# Side-chain replacements in a nanobody against an Actinophytocola protein

The target was a putative secreted protein from Actinophytocola, possibly a single domain of it.

Target sequence: MTLALPENPATGFRWRLTSPLAVVSDEYFPSGTAPGGAGERVFVLLVAAAGRHEVLAELTRPWESTVKDVRTFVVDAS

Starting nanobody (VHH): QVQLQESGGGLEQPGGSLRLSCATSGVTSSIDSVGWYRQAPGKQRELVATFSNDGVKVYADFVEGRFTISRDNAKNTVYLQMNGLRPEDTAVYYCHANVWDSSRRIYESYWGQGTQVTVSS

Predicted structure:
């Protein structure tokens, strides 16, 4: 499954996940309807087990300790 | 490529309900997920819920069980049933599709034009 989060790479902030599900890929992709605009970071997660999984996403810069945004998601695999 | 048509927004009272619809058309076989984001004035766009083509559902934690995402594949339509509406749910709700482009080997995002949801007493 994919989890797509809006991201503006020009700011240097990047989404990072804390996930019980294995993260298979983590890449930035442009918007298809707004060329040249902000795109999304797409995480591909492996859902190998049924149930509810909590995923934490933090918008951070690698050279700063500041977290600009925090989102929590419930992944419902049933 | 992919077109998204939202409907179902409107004005509600706290505790009320709305059902949003997102009809998809075009090259729908390449859609990996369809879902809903919202943006209130002065805030960043945030994920509300998604429904992946493998049947996995994702909800933001602020939904707290009040919203349910569902899909009717025969109609190429994704629904968001919004119950227990609160004033903080006031926002423009956008349908979003994440699409795999196999020729370019990238994911692309497609957005609808948005539908206004207003919750006030």
């Amino acid at each position: 499954m994919t989890l797509a989060l809006p991201e503006n790479p020009a700011t240097g902030f990047r989404w990072r996940l804390t996930s019980p599900l294995a993260v298979v890929s983590d890449e930035y992709f442009p918007s298809g309807t707004a060329p040249g605009g902000a795109g999304e970071r797409v995480f591909v997660l492996l859902v190998a087990a049924a149930g509810r999984h909590e995923v934490l996403a933090e918008l951070t810069r690698p050279w700063e300790s500041t977290v600009k945004d925090v989102r929590t998601f419930v992944v419902d695999a049933s | 490529q992919v077109q998204l048509q939202e409907s179902g927004g409107g004005l509600e009272q706290p505790g009320g309900s709305l059902r949003l619809s997102c009809a998809t058309s075009g090259v729908t076989s390449s859609i990996d997920s369809v879902g809903w984001y919202r943006q209130a004035p002065g805030k960043q766009r945030e994920l509300v819920a998604t429904f992946s083509n493998d049947g996995v559902k994702v909800y933001a934690d602020f939904v707290e069980g009040r919203f349910t995402i569902s899909r009717d594949n025969a109609k190429n339509t994704v629904y968001l049933q919004m119950n227990g509406l609160r004033p903080e749910d006031t926002a423009v709700y956008y349908c979003h599709a994440n699409v795999w482009d196999s020729s370019r080997r990238i994911y692309e995002s497609y957005w609808g034009q948005g539908t206004q949801v207003t919750v006030s007493s």

Residues are numbered sequentially along each chain, without an antibody numbering scheme. Every structure and binding outcome described here is a prediction, unsupported by any affinity measurement.

The site lay mainly on the target's strands. Binder residues K57, Y59 and D61 formed backbone hydrogen bonds with target D76, V74 and T72, while binder L47, V58 and A60 gathered around target F73. Binder E46 made a salt bridge with target R71, and binder Y37 met target A4 and P6. CDR3 covered a neighbouring surface that included target T2, F29, E40 and V42. Each round modified the best design so far, called the parent sequence.

## Round 1

The first replacements in the binder were S52L/Y107V/S109R. S52 had grazed target M1 and T2, Y107 had rested on target T2, F29, V42 and V44, and S109 had hydrogen-bonded to target E40 and the backbone of G32 and T33.

The variant ranked far worse and yielded no reliable pose. Valine may have been too small to cover the tyrosine's patch, although any of the replacements could have contributed.

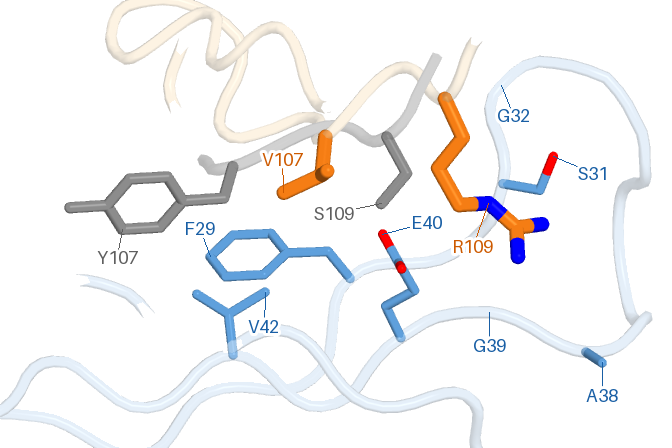
Binder S109R and Y107V near target F29, E40 and V42, with old side chains in gray, new ones in orange and target residues in blue. In every panel, a dashed line is a polar contact in that particular model; the text goes by what most predictions agree on, which may be fewer bonds.

## Round 2

S33G/Y59M/I106F altered all three CDRs. Binder S33 had lightly touched target T2, Y59 had paired with the backbone of target V74, and I106 had leaned on target F29.

Predicted binding was far weaker, and the complex could not be modelled with confidence. Methionine can make the same backbone bond as tyrosine, so the earlier contacts offered no clear explanation.

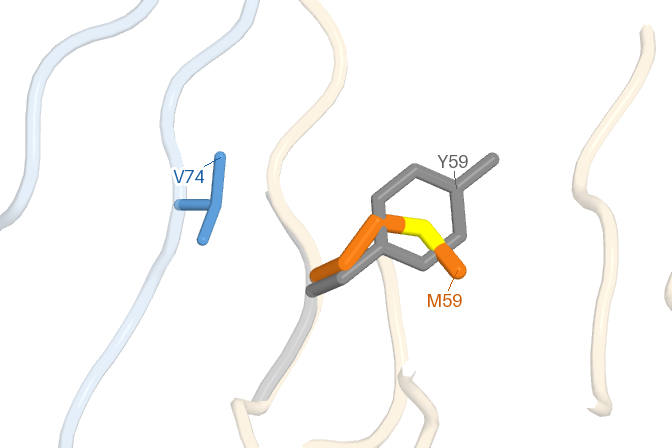
Binder Y59M beside target V74.

## Round 3

K57Y/N98W introduced two aromatic side chains. Binder K57 had bonded to target D76 through the backbone, and N98 had hydrogen-bonded to target T2.

This design ranked far worse than the parent sequence, with no dependable placement on the target. One possibility was that tryptophan overfilled the space beside target T2.

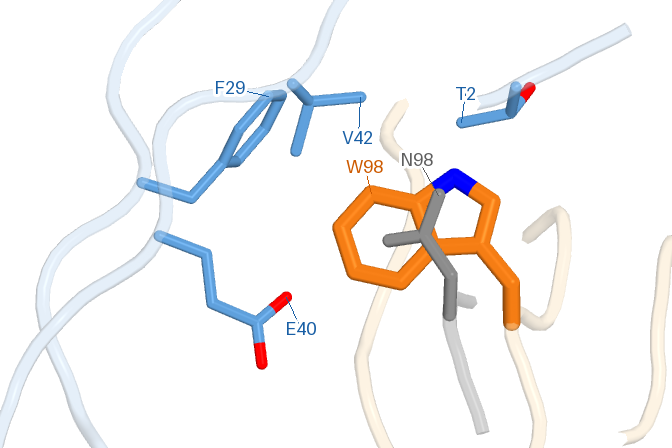
Binder N98W among target T2, F29, E40 and V42.

## Round 4

D32S/S109D changed two hydrogen-bonding residues: binder D32 had engaged target T2, and S109 had engaged target G32, T33 and E40.

The variant was predicted to bind far more weakly, and its pose was uncertain. An aspartate near target E40 would bring like charges together, and the shorter serine might not reach target T2, but neither effect was isolated.

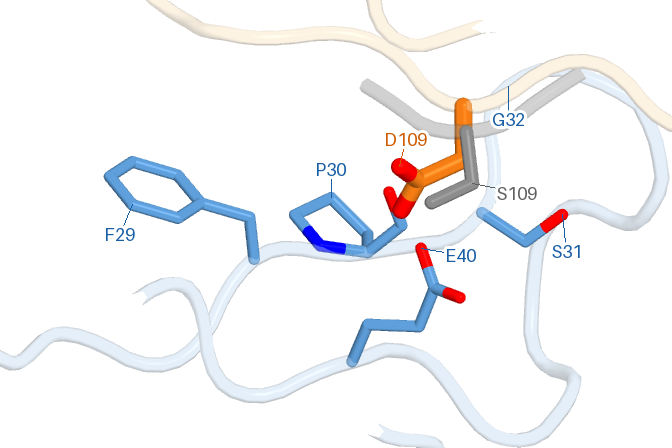
Binder S109D superimposed on the parent's pose, near target S31, G32 and E40.

## Round 5

In D32T/K57Y, the outgoing binder residues were again the aspartate bonded to target T2 and the lysine paired with the backbone of target D76.

The design ranked worse. Binder Y57 kept the backbone bond, but T32 only brushed target T2; the bond from binder N98 to target T2 and the contact of binder A60 with target F73 also disappeared. Weaker anchoring at T2 was a plausible cause. Since K57Y allowed a pose here, N98W became the likelier source of disruption in round 3.

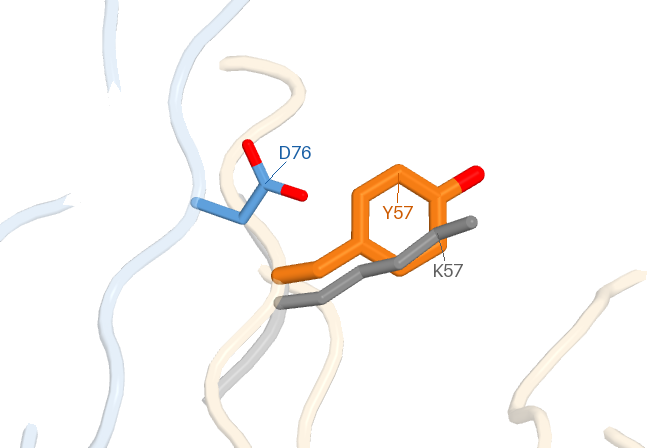
Binder K57Y beside target D76.

## Round 6

D54W/Y110W placed tryptophans where binder D54 had skimmed target M1 and Y110 had lain against target T33.

The ranking fell steeply, and no credible complex emerged. The large rings may have been hard to accommodate, but the slight original contacts did little to explain the loss.

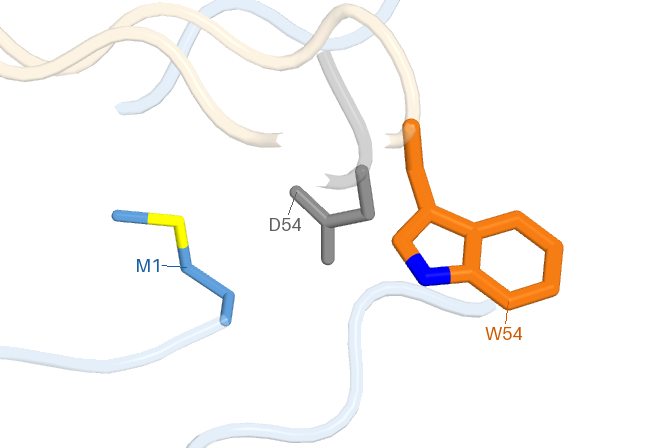
Binder D54W beside target M1.

## Round 7

Next came S33T/V58F/S109P. Binder S33 had been at the fringe of target T2, V58 had nestled against target M1 and F73, and S109 had bonded to target G32, T33 and E40.

This combination was predicted to bind far worse and had no trustworthy pose. Proline lacks both serine's hydroxyl and a backbone NH, which may have undone those bonds; phenylalanine may also have crowded the strands.

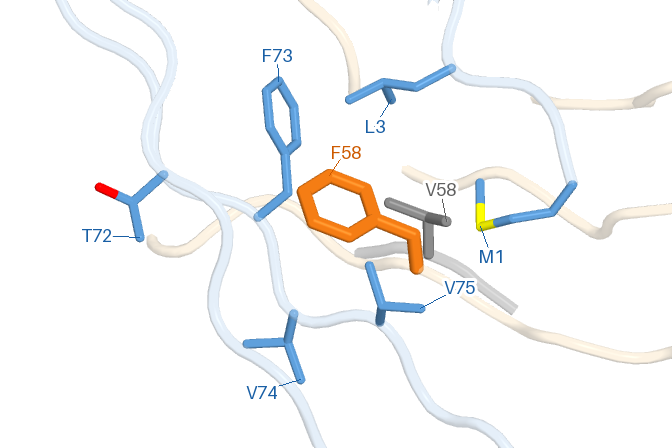
Binder V58F superimposed on the parent's pose, near target M1, L3, F73 and V75.

## Round 8

S52K/S109G replaced the binder serine that grazed target M1 and T2 and the one bonded to target G32, T33 and E40.

The variant ranked far worse, its position on the target unresolved. Glycine offered no side chain for target E40 and could have loosened CDR3, though the long, charged lysine was also a possible cause.

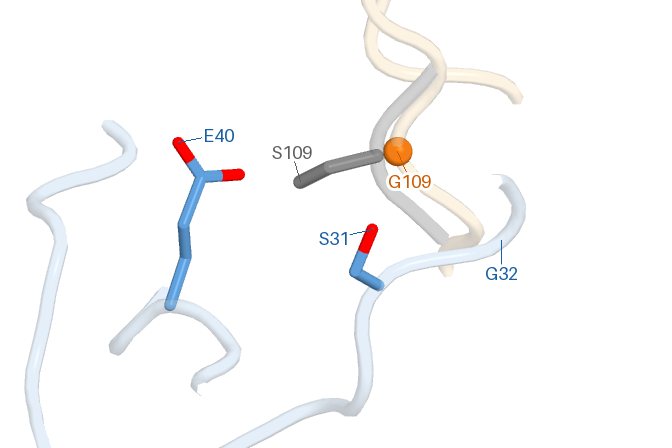
Binder S109G superimposed on the parent's pose, near target S31, G32 and E40.

## Round 9

The replacements were V56I/I106R/E108D. Binder V56 had contacted target M1 and V47, I106 had contacted target F29, and E108 had rested on target G32.

The design was predicted to bind more tightly and became the parent sequence. Binder I56 retained the valine's partners, while R106 stayed against target F29 and added a hydrogen bond to the backbone of target P30. Binder D108 made no persistent contact, and H96 lost its hold on target E40. Arginine's ability to lie along a ring while donating a hydrogen bond may have helped, as may the larger isoleucine, but their contributions were not separated.

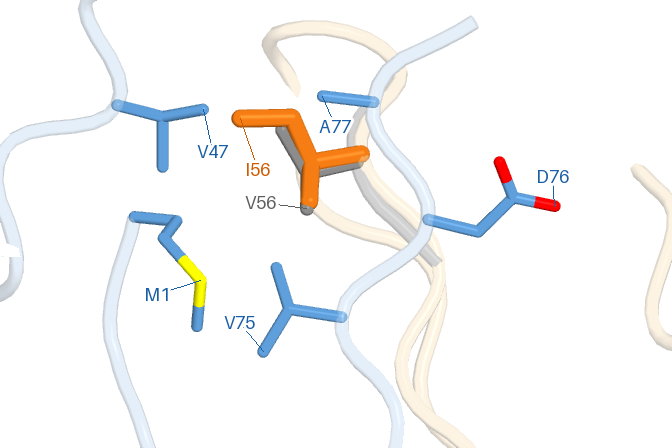
Binder V56I near target M1, V47 and A77.

## Round 10

V58F/Y107N was applied to the new parent, in which binder V58 lay at the target's F73 strand and Y107 covered target T2, F29 and V42.

The variant ranked worse and adopted a different pose. Binder F58 now met target A49 and H53, while N107 hydrogen-bonded to target D26 and the backbone of W15 and L17. The move suggested that the altered side chains no longer suited the original site.

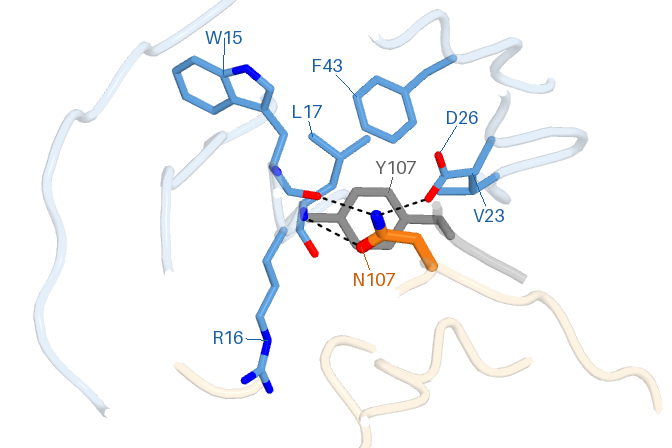
Binder Y107N near target W15, L17 and D26, with the parent superimposed on the variant's pose.

## Round 11

D54G/R106I/Y107K followed. Binder D54 had been marginally in touch with target M1, R106 had engaged target F29 and P30, and Y107 had spanned target T2, F29 and V42.

Binding was predicted to be far weaker. Binder G54 and I106 had no stable contacts, and K107 scarcely reached target T2. Binder Y37 also left target P6, and N98 lost its bond to target T2. Isoleucine at 106 had contacted target F29 in the starting design, so the likelier problem was a flexible, charged lysine replacing the ring on a largely hydrophobic patch.

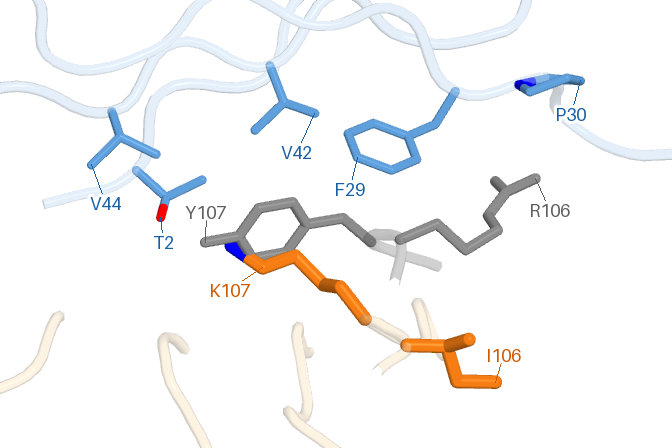
Binder Y107K and R106I near target T2, F29, P30 and V42.

## Round 12

D32G/S33V/S109D involved both CDR1 and CDR3. Binder D32 had bonded to and rested against target T2, S33 had brushed the same residue, and S109 had bonded to target E40.

The design ranked far worse, and modelling gave no convincing pose. As in round 4, the variant removed the aspartate serving target T2 and risked repulsion at target E40, leaving the two explanations entangled.

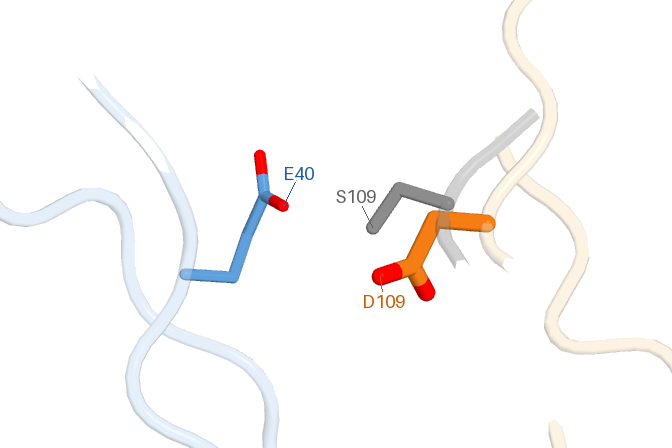
Binder S109D superimposed on the parent's pose, beside target E40.

## Round 13

S30G/N98L paired a binder position with no lasting target contact, S30, with the asparagine that hydrogen-bonded to target T2.

This variant ranked better and was carried forward as the parent sequence. Binder G30 remained out of contact, whereas L98 settled against target T2, A4 and V42. Leucine probably fitted this mostly nonpolar surface well enough to outweigh the lost hydrogen bond, although an indirect effect of the glycine could not be excluded.

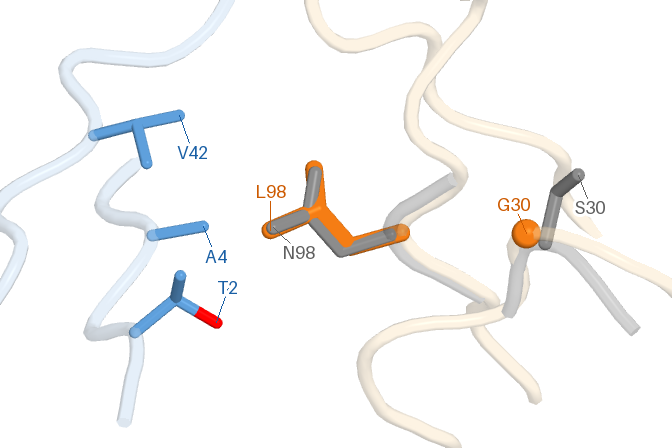
Binder N98L and S30G, with target T2, A4 and V42.

## Round 14

In K57V/L98M/Y107F, binder K57 had been paired with the backbone of target D76, L98 had touched target T2, A4 and V42, and Y107 had touched target T2, F29 and V42.

The result was predicted to bind more weakly. Binder V57 preserved the backbone bond, F107 kept the tyrosine's partners and added target V44, and V58 gained target V75. Binder M98, however, retained only target V42, suggesting that its unbranched chain fitted less well than leucine.

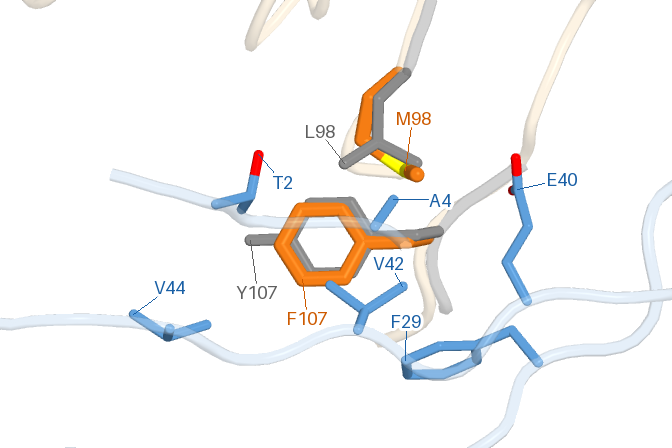
Binder Y107F and L98M near target T2, A4, F29, V42 and V44.

## Round 15

I56V/V58F was confined to CDR2. In the parent, binder I56 reached target M1, V47 and A77, and V58 sat against target F73.

The variant ranked far worse. Binder V56 no longer reached target A77, and although F58 spread over target M1, L3, F73 and V75, binder Y37 lost target P6. The bulky ring may have shifted the binder, so that broader local contact came at a cost elsewhere.

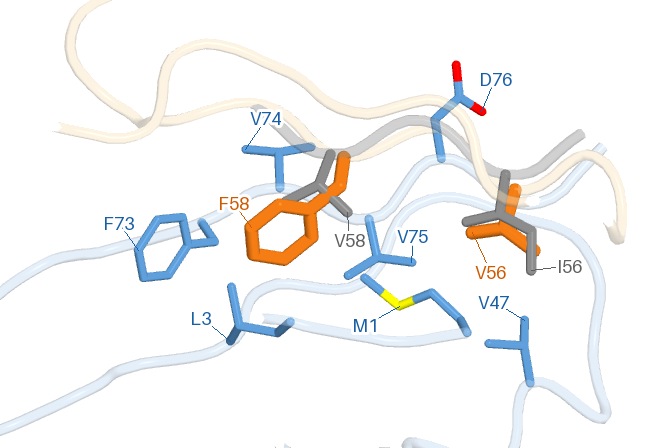
Binder V58F and I56V near target M1, L3, V47, F73 and V75.

## Round 16

I56V/L98M/Y107Q changed binder I56, which contacted target M1, V47 and A77, together with L98 and Y107, which between them covered target T2, A4, F29 and V42.

Predicted binding was far worse than the parent's. Binder V56 lost target A77, M98 exchanged target A4 for F29, and Q107 kept only target F29. Binder D32 released target T2, Y37 shifted its side-chain contact from target P6 to A4, and R45 gained target P35. The polar glutamine was probably a poor substitute for the ring, though it did not act alone.

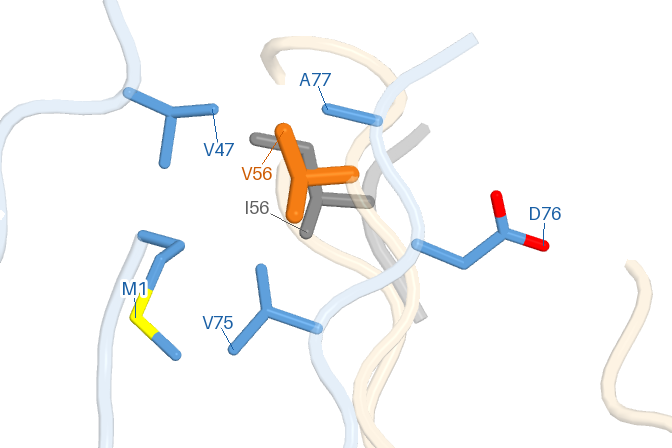
Binder I56V near target M1, V47 and A77.

## Round 17

S33L/L98I/Y107F altered residues clustered around target T2. Binder S33 had just touched it, L98 had also met target A4 and V42, and Y107 had also met target F29 and V42.

The design ranked worse. Binder L33 lay against target T2 and L3, and binder S52 and D54 gained bonds to the backbone of target T2 and M1. Yet binder I98 kept only target A4, both F107 and D32 lost target T2, and A60 left target F73. The larger residue at 33 may have displaced its neighbours, or isoleucine may have branched in the wrong place.

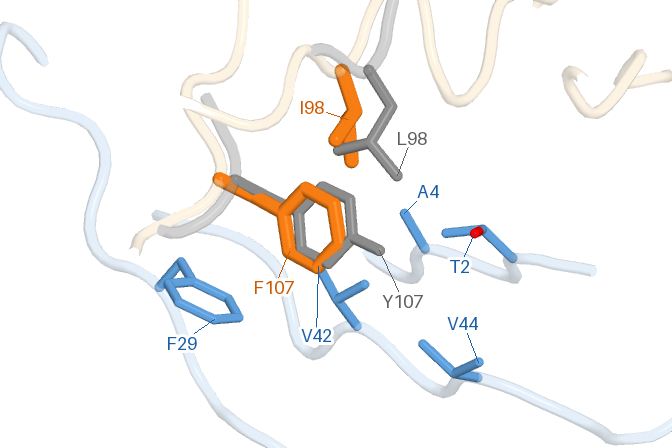
Binder Y107F and L98I near target T2, A4, F29 and V42.

## Round 18

With S33N/I56V/V58M, the residues replaced were binder S33 at the edge of target T2, I56 against target M1, V47 and A77, and V58 against target F73.

Weaker binding was predicted. Binder N33 bonded to the backbone of target T2, M58 contacted target M1, L3, F73 and V75, and S52 and Y107 gained target M1 and V44, respectively. Binder V56 lost target A77, D32 fitted less closely against target T2, and Y37 lost target P6. The resemblance to round 15 suggested a cost to enlarging position 58, although both variants also carried I56V.

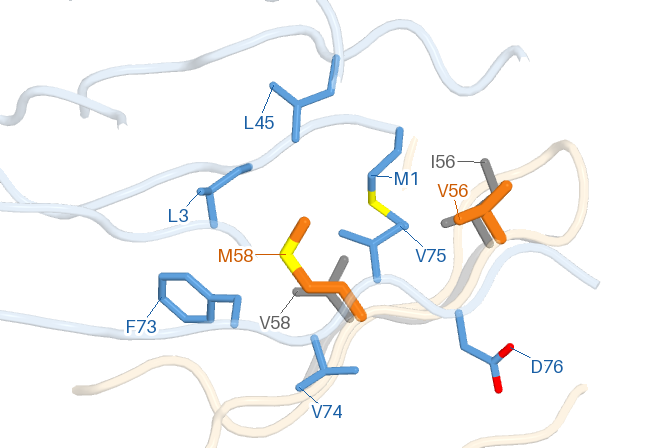
Binder V58M and I56V near target M1, L3, F73 and V75.

## Round 19

R106Y/S109E replaced binder R106, which lay on target F29 and bonded to the backbone of P30, and S109, which bonded to target E40.

This variant ranked worse. Binder Y106 kept target F29 but not the P30 bond, while E109 bonded to target S31 and placed its negative charge close to target E40. New contacts from binder R45 and W111 to target P35 and A34 apparently did not offset the lost bonds and likely repulsion.

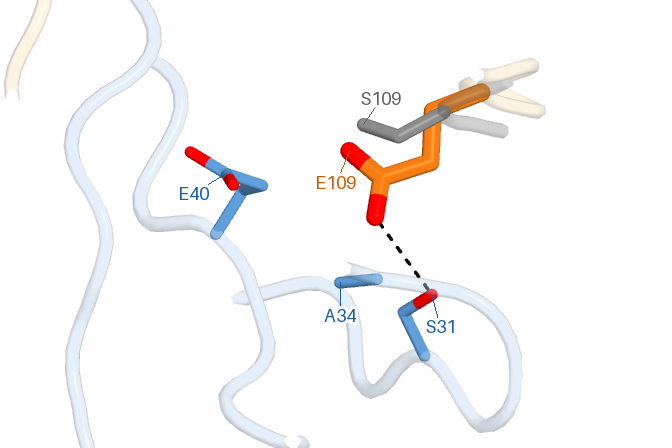
Binder S109E near target S31, A34 and E40.

## The final design and the target's preferences

The best design was that of round 13, carrying S30G/V56I/N98L/I106R/E108D. It ranked far better than the starting nanobody, and its interface was predicted with confidence.

Final sequence: QVQLQESGGGLEQPGGSLRLSCATSGVTSGIDSVGWYRQAPGKQRELVATFSNDGIKVYADFVEGRFTISRDNAKNTVYLQMNGLRPEDTAVYYCHALVWDSSRRRYDSYWGQGTQVTVSS

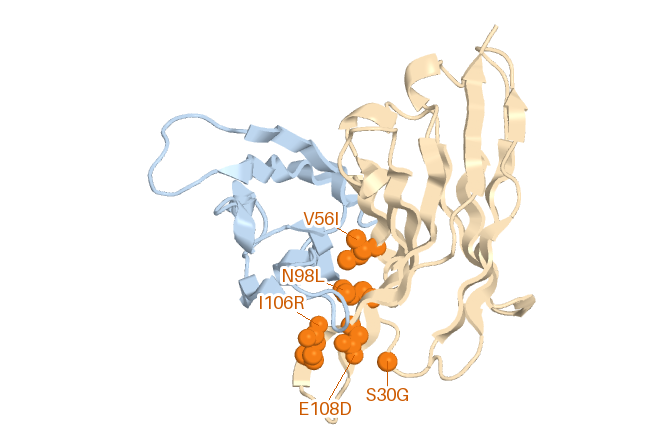
The final complex, with the target in pale blue, the binder in pale orange and side chains that differ from the start as orange spheres.

The predictions favored a binder that paired its backbone at 57, 59 and 61 with target D76, V74 and T72. Around this pairing, they favored compact nonpolar residues such as binder L47, V58 and A60 at target F73, and isoleucine at 56 reaching target M1, V47 and A77. Binder E46 supplied the charge opposite target R71, and Y37 held target A4 and P6.

On the adjoining surface, the preferred binder residues were leucine at 98 and tyrosine at 107, covering target T2, A4, F29 and V42. They were flanked by hydrogen-bonding side chains: aspartate at 32 for target T2, arginine at 106 for the backbone of target P30, and a small, neutral serine at 109 for target E40.

Because replacements always came in groups, the cautions remain inferences. The predictions argued against enlarging binder position 58, removing the ring at 107, exchanging D32 or L98, and replacing S109, particularly with an acid facing target E40. They did not favor extra local contacts that came at the expense of the hold on target T2 or P6.